A lysine sits on a helix of YafQ, an mRNA interferase from Myroides, offering a binder both a charged tip and a long nonpolar stem. The site around it includes hydrophobic side chains, further lysines and an acidic patch. Our binder is a nanobody, and each variant is made from and compared with the best design so far, called the parent sequence. Every structure and every gain, loss or tie described here is a computational estimate, not a measurement.

Target sequence: MYQLQLTSQFKKDFKKIKNNKKRLKKVLDLIDLLIEGGVGNVPIEMRPHKLIGNWNGRLECHLESDYLIIWFEEKNPNIIRLEHVGSHSELFEWFC

Starting nanobody: EVQLVESGGGLVQAGGSLRLSCVASGITVSNSFLAWYRQPPGNERDWVATIISRHTLYADSVKGRFTVSRDNAKNTLYLQMNSLEPEDTATYYCWDEFNDIWGQGTLVTVSS

Modelled complex:
């Protein structure tokens, strides 16, 4: 099992969708999977993968075709740190 | 507006039990990331327990003695505290992690 942490940025991102019942459910369902087994528990259709470059060490998957969640995994102790959730443009704007 | 109101605190003998309540408004407890914290006299707030989606997590000091739960119909978070020890004496707060909102706290005093 993993411990769960939220960054301040994730909380800001999440506030944009807290009234969107479909996205909220998708986020909560993914949180359950990550707590239980990390990235290895994410279904292949959500395209879980490691990021590169400035995001090196982070993991990403798709809640929708253009709606992503980004997290970091630590071991010993096992920690899931949720860092971002949003559309590709919101998360990877050219100036970032 | 999000509000959290704790109740159920009081004086209890060591070995006893109490159930704390946290009534929420402005959020739905089933869709929230909620926690119990406690602040012993003269000390900082310490994490006690968390409930998120279908998972519950506990501090090592309370595992097996405390149980967090919720009642969706009453929109209320509970903390069942069993086998209480004097070291459990504190003001207990409920906390909404998503909104960064605290309740006012409810005092629990455990006498030897």
């Amino acid at each position: 099992m993993y411990q769960l942490q939220l960054t301040s940025q994730f909380k800001k991102d999440f506030k944009k969708i807290k009234n969107n019942k479909k996205r909220l459910k998708k986020v909560l369902d993914l949180i359950d999977l990550l707590i239980e087994g990390g990235v290895g528990n994410v279904p292949i259709e959500m395209r879980p993968h490691k990021l590169i470059g400035n995001w090196n060490g982070r993991l990403e998957c798709h809640l929708e075709s253009d709606y992503l969640i980004i997290w970091f995994e630590e071991k010993n102790p096992n920690i899931i740190r949720l860092e971002h959730v949003g559309s590709h443009s919101e998360l990877f704007e050219w100036f970032c | 507006e999000v509000q959290l109101v704790e109740s159920g605190g009081g004086l209890v003998q060591a070995g006893g039990s109490l159930r704390l309540s946290c009534v929420a408004s402005g959020i739905t407890v089933s869709n929230s990331f909620l926690a119990w914290y406690r602040q012993p006299p003269g000390n900082e707030r310490d994490w006690v327990a968390t409930i998120i989606s279908r998972h519950t997590l506990y501090a090592d000091s309370v595992k097996g003695r405390f149980t967090v739960s919720r009642d969706n119909a009453k929109n209320t978070l509970y903390l069942q505290m069993n086998s209480l020890e004097p070291e459990d004496t504190a003001t207990y707060y409920c906390w909404d992690e998503f909104n960064d909102i605290w309740g006012q706290g409810t005092l629990v005093t455990v006498s030897s």

At the start, that lysine, target K11, forms salt bridges with E97 and D100 in the binder's CDR3, while neighboring F98 rests against target L6 and F14. In CDR1, N31 meets target L24 and L28, and F33 meets target L4 and L6. In CDR2, S53, R54 and H55 engage the target's acidic pair, D32 and E36. All substitutions below are in the binder.

Per the model, E97->L probably lowers affinity for the target sharply. The glutamate lies against target L6 and K11 and pairs with the lysine's charge. Leucine could supply nonpolar contact but no charge, and the variant cannot be placed reliably on the target.

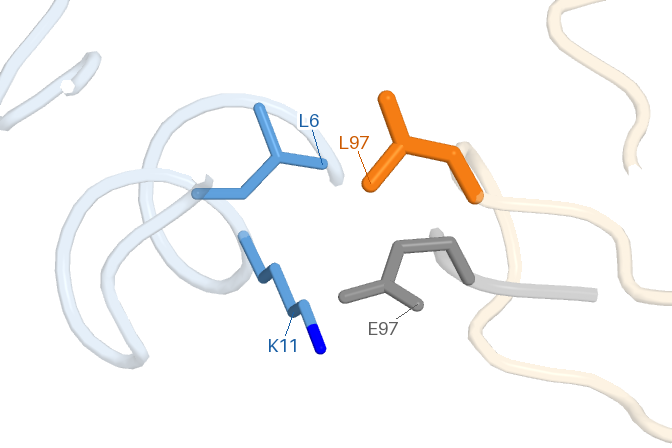
Binder E97->L beside target L6 and K11, with the old side chain in gray, the new one in orange and target residues in blue. Dashes in these pictures mark polar contacts in a single prediction; the text follows the consensus of the predictions, so the two can differ.

The R54->L variant is classified as affinity-reducing in the prediction. Leucine still touches target D32, but the arginine's salt bridge to E36 and backbone hydrogen bond to D32 are gone. Binder H55 also loses its hydrogen bond to target E36, and binder N31 leaves target L24 and L28, although binder I52 gains contact with L28. A nonpolar side chain seems poorly suited to this acidic patch.

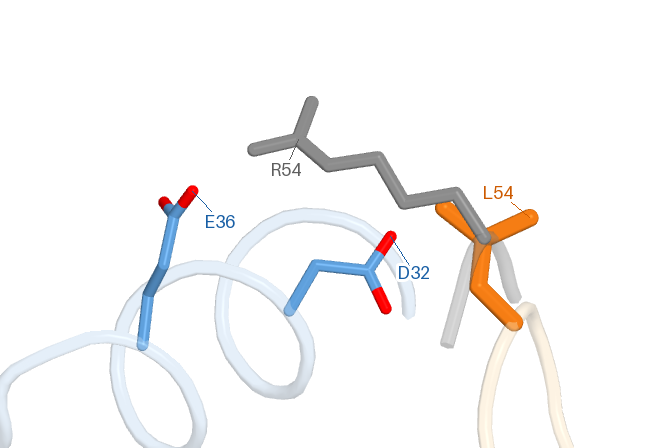
Binder R54->L with target D32 and E36.

Honestly, N31->D + E97->I looks like a large step backward in predicted affinity. No dependable binding arrangement emerges, so the new contacts are unknown. The pair puts a charge beside target L24 and L28 and again removes an acid from beside target K11, and either change could be responsible.

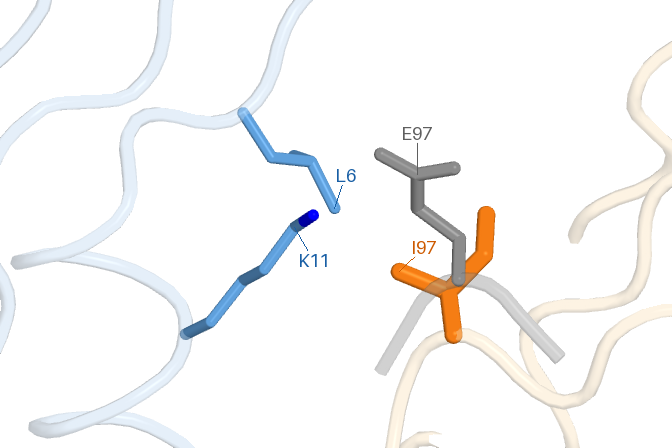
Binder E97->I with target L6 and K11.

The model suggests that I52->K greatly weakens binding. In CDR2, I52 only grazes target L4, L28, I31, D32 and I35, and with lysine the complex is too uncertain to interpret. A likely cause is the cost of burying a charge among mostly hydrophobic neighbors.

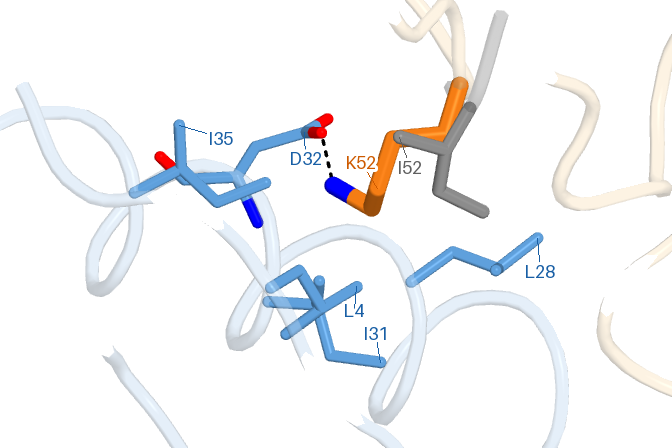
Binder I52->K with target L4, L28, I31, D32 and I35.

For N31->Y + I52->G, the computed classification is strongly affinity-reducing. Tyrosine adds bulk where asparagine meets target L24 and L28, while glycine removes a hydrophobic side chain and may loosen CDR2. The nanobody finds no convincing position, and the two effects cannot be separated.

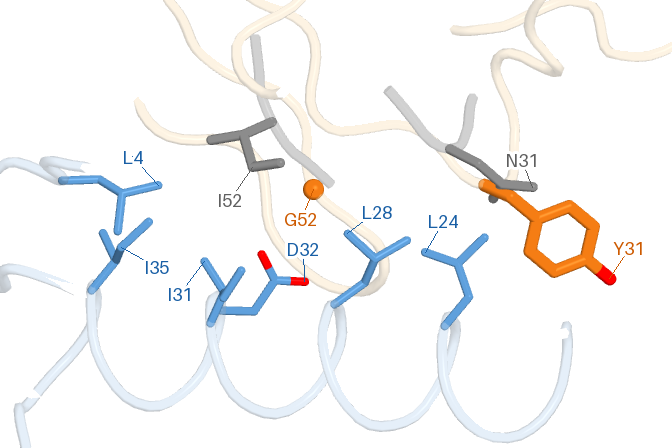
Binder N31->Y + I52->G with target L4, L24, L28, I31, D32 and I35.

The S53->Y + R54->T variant looks like a major setback for modelled binding. In the parent sequence, S53 hydrogen-bonds to target D32, and R54 engages D32 and E36. The variant yields no trustworthy complex, perhaps through crowding by tyrosine, loss of the positive charge, or both. The starting nanobody is still the parent sequence.

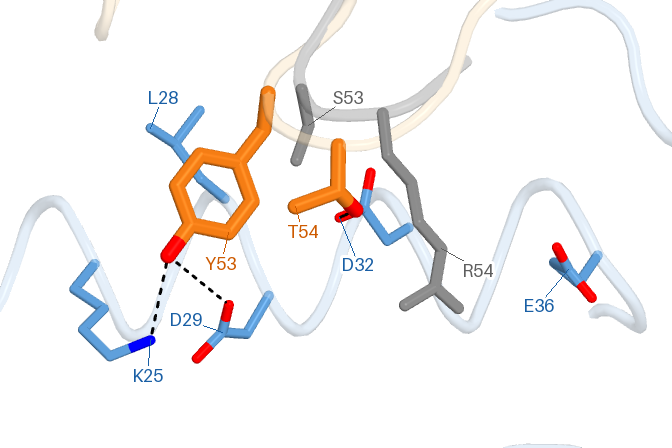
Binder S53->Y + R54->T with target K25, L28, D29, D32 and E36.

Per the model, F98->I probably boosts affinity. Phenylalanine contacts target L6 and F14, whereas isoleucine settles against K11, F14 and K15, and binder F33 gains contact with target F14 and I31. The smaller, branched side chain may let the hydrophobic surfaces fit together better. Polar contacts shift too: binder R54 trades its backbone hydrogen bond to target D32 for a salt bridge, and binder D100 loses its bridge to target K11. This variant becomes the parent sequence.

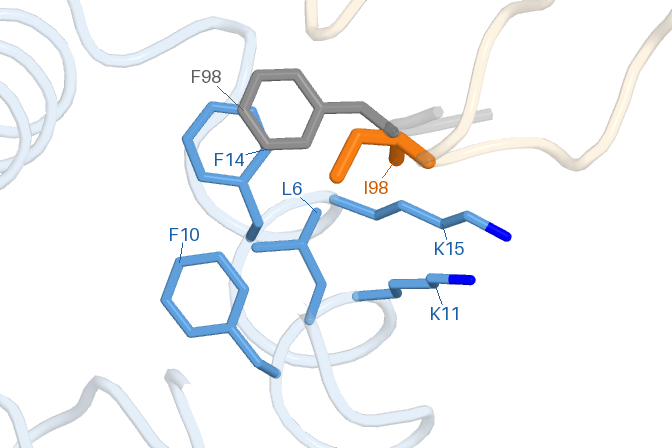
Binder F98->I with target L6, F10, K11, F14 and K15.

The prediction classes N99->G as affinity-neutral. Asparagine and glycine both merely brush target K15, so this CDR3 side chain appears to contribute little. The parent sequence keeps N99.

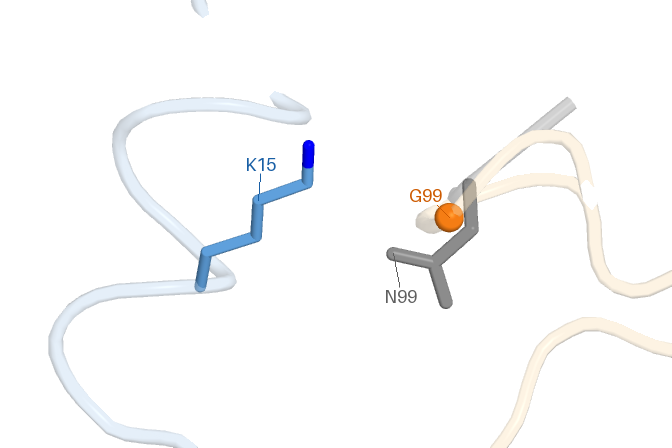
Binder N99->G with target K15.

Made again with I98 in place, E97->L looks like a large step backward in computed affinity. Here the glutamate touches target L6 and K11 without a steady salt bridge. Leucine keeps the L6 contact and makes a backbone hydrogen bond to K11, but no longer nestles against that lysine. These modest changes do not explain so large a drop, though losing a negative charge near K11 may matter. The substitution is discarded.

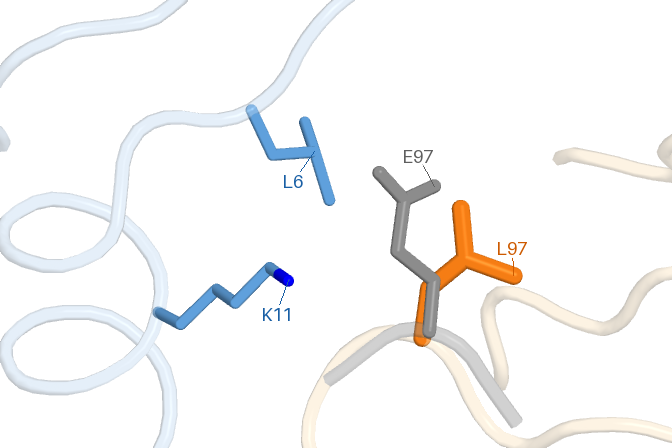
Binder E97->L with target L6 and K11.

According to the model, S30->L + N31->L probably leaves affinity about where it is. Position 30 skims target L28 with either side chain, while position 31 extends its contact from target L24 alone to K21, L24 and L28. Broader contact brings no evident benefit here, and neither substitution is kept.

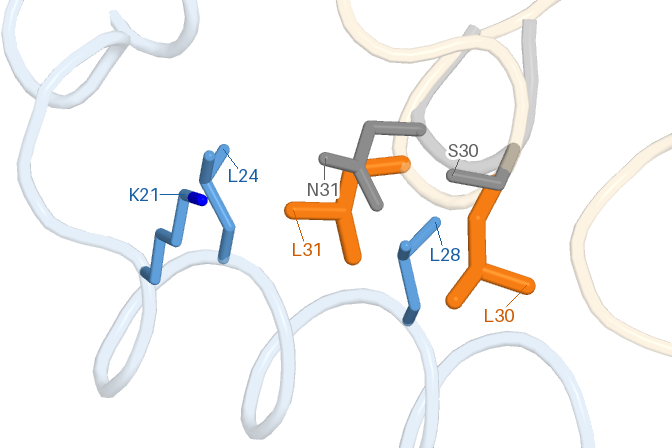
Binder S30->L + N31->L with target K21, L24 and L28.

For R54->W + L57->I, the predicted classification is affinity-reducing. Tryptophan gives up the salt bridges to target D32 and E36 and hardly reaches D32, and binder H55 loses contact with target M1. Position 57 goes from no lasting contact to a faint one with target Y2. The lost arginine is the likelier cause, given R54->L, but this pair does not isolate it.

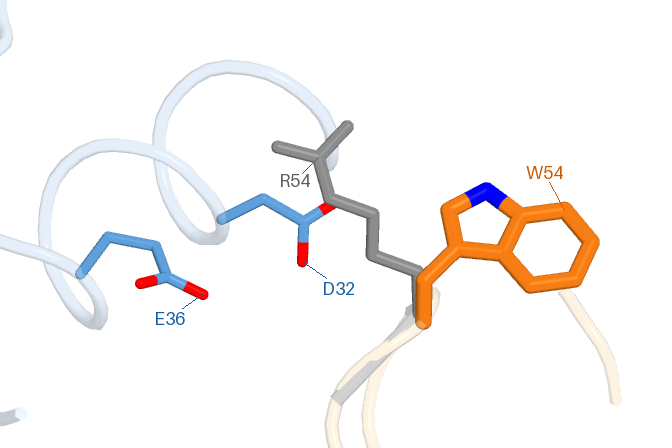
Binder R54->W with target D32 and E36.

Honestly, N31->E + D100->E looks like an improvement in predicted affinity. Binder E31 keeps the contact with target L24 and adds a salt bridge to K21. Where D100 has no stable contact, E100 lies along target K11 and restores a salt bridge. Glutamate's extra reach plausibly helps at both positions, though neither can be credited alone. Both join the parent sequence.

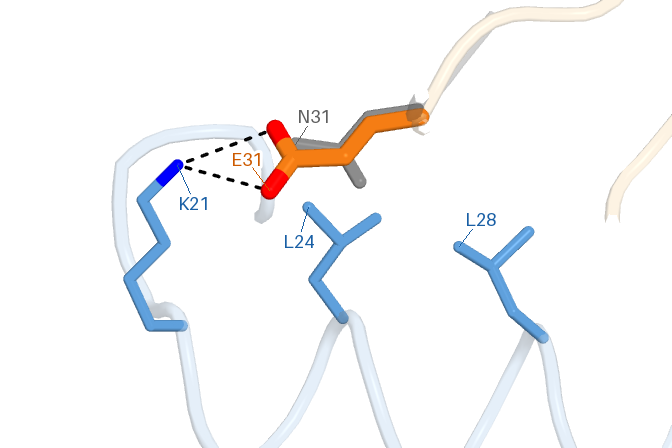
Binder N31->E with target K21, L24 and L28.

The model indicates that H55->N + E97->D probably raises affinity. Asparagine preserves the hydrogen bonds to target D32 and E36 and stays against I35 and E36, shedding histidine's close packing with M1 and D32. Aspartate packs less against target K11 but retains the salt bridge and backbone hydrogen bond that E97 now makes to it, plus the L6 contact. Shorter side chains may hold these polar bonds with less strain, but the contacts alone do not explain the gain. Both substitutions are carried forward.

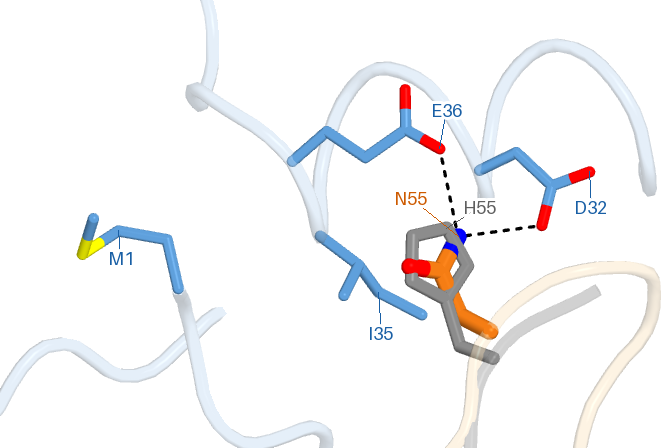
Binder H55->N with target M1, D32, I35 and E36.

The calculation classifies F33->Y as affinity-reducing. Phenylalanine now sits among target L4, L6, F14, L28 and I31. Tyrosine adds a hydrogen bond to the L4 backbone but keeps only L4 and L6 as packing partners. Elsewhere, binder E31 gains packing with target K21 and binder I52 with target L4 and I31, while binder D97 and I98 lose it with target L6 and K11, respectively. Accommodating the hydroxyl seems to draw the ring out of its hydrophobic seat, and F33 stays.

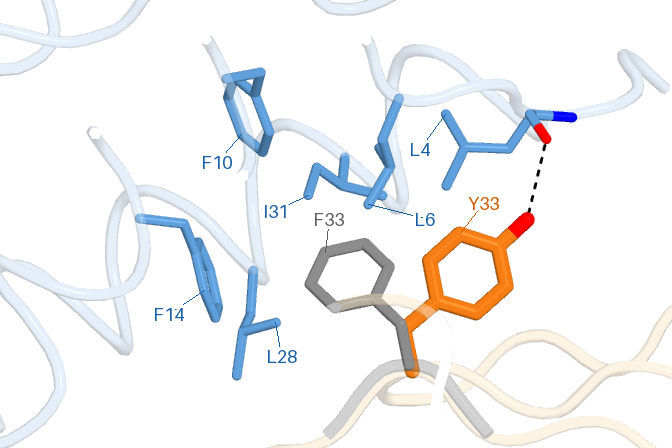
Binder F33->Y with target L4, L6, F10, F14, L28 and I31.

The L57->N variant looks like a wash for predicted binding. Leucine has only glancing contact with target Y2, Q3, L4 and I35, and asparagine with Q3. This edge of the interface appears tolerant, and the parent sequence is unchanged.

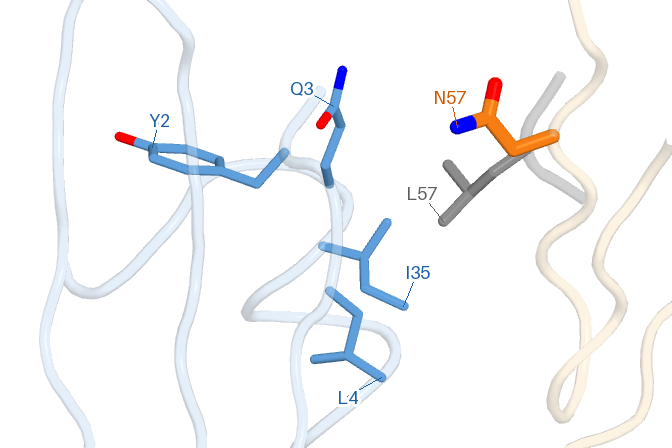
Binder L57->N with target Y2, Q3, L4 and I35.

Per the model, R54->K probably does not alter affinity appreciably. Lysine keeps the backbone hydrogen bond and close contact with target D32 but loses the salt bridges to D32 and E36. Since the variants with an uncharged residue here all fare worse, a positive charge near the patch may matter more than specific bridges. R54 is retained.

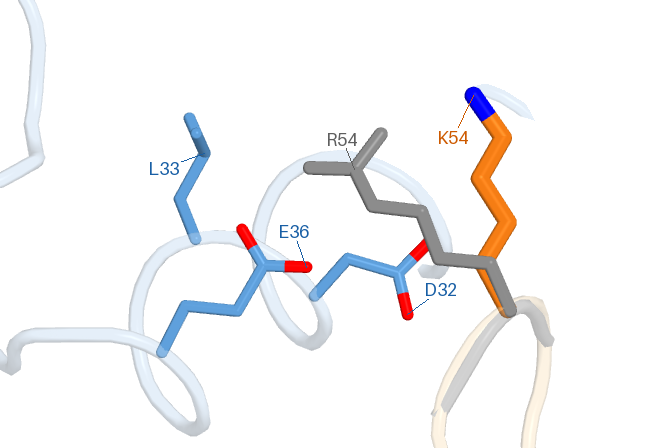
Binder R54->K with target D32, L33 and E36.

The best design overall carries N31->E + H55->N + E97->D + F98->I + D100->E. It is predicted to bind far better than the starting nanobody, and its interface is modelled with confidence.

Final nanobody: EVQLVESGGGLVQAGGSLRLSCVASGITVSESFLAWYRQPPGNERDWVATIISRNTLYADSVKGRFTVSRDNAKNTLYLQMNSLEPEDTATYYCWDDINEIWGQGTLVTVSS

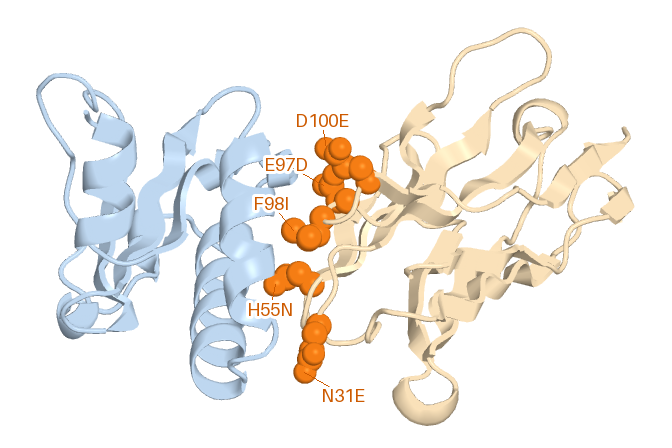
The final complex, with the target in pale blue, the binder in pale orange and side chains that differ from the start as orange spheres.

The predictions favor a binder with a hydrophobic center and complementary charges on either side. At the center, binder F33 covers target L4, L6, F14, L28 and I31, and isoleucine suits position 98 better than phenylalanine, fitting against target K11, F14 and K15. Facing the target's lysines, acids are favored: binder D97 and E100 for K11, and binder E31 for K21, although each of these arrives in a paired substitution. Facing target D32 and E36, the favored binder offers hydrogen bonds from S53 and N55, with arginine or lysine at 54.

The same predictions argue against a hydrophobic residue at binder position 97 or 54, a lysine at 52, and a hydroxyl on the ring at 33. Peripheral positions 30, 57 and 99 tolerate the substitutions tried, but show no predicted gain from them.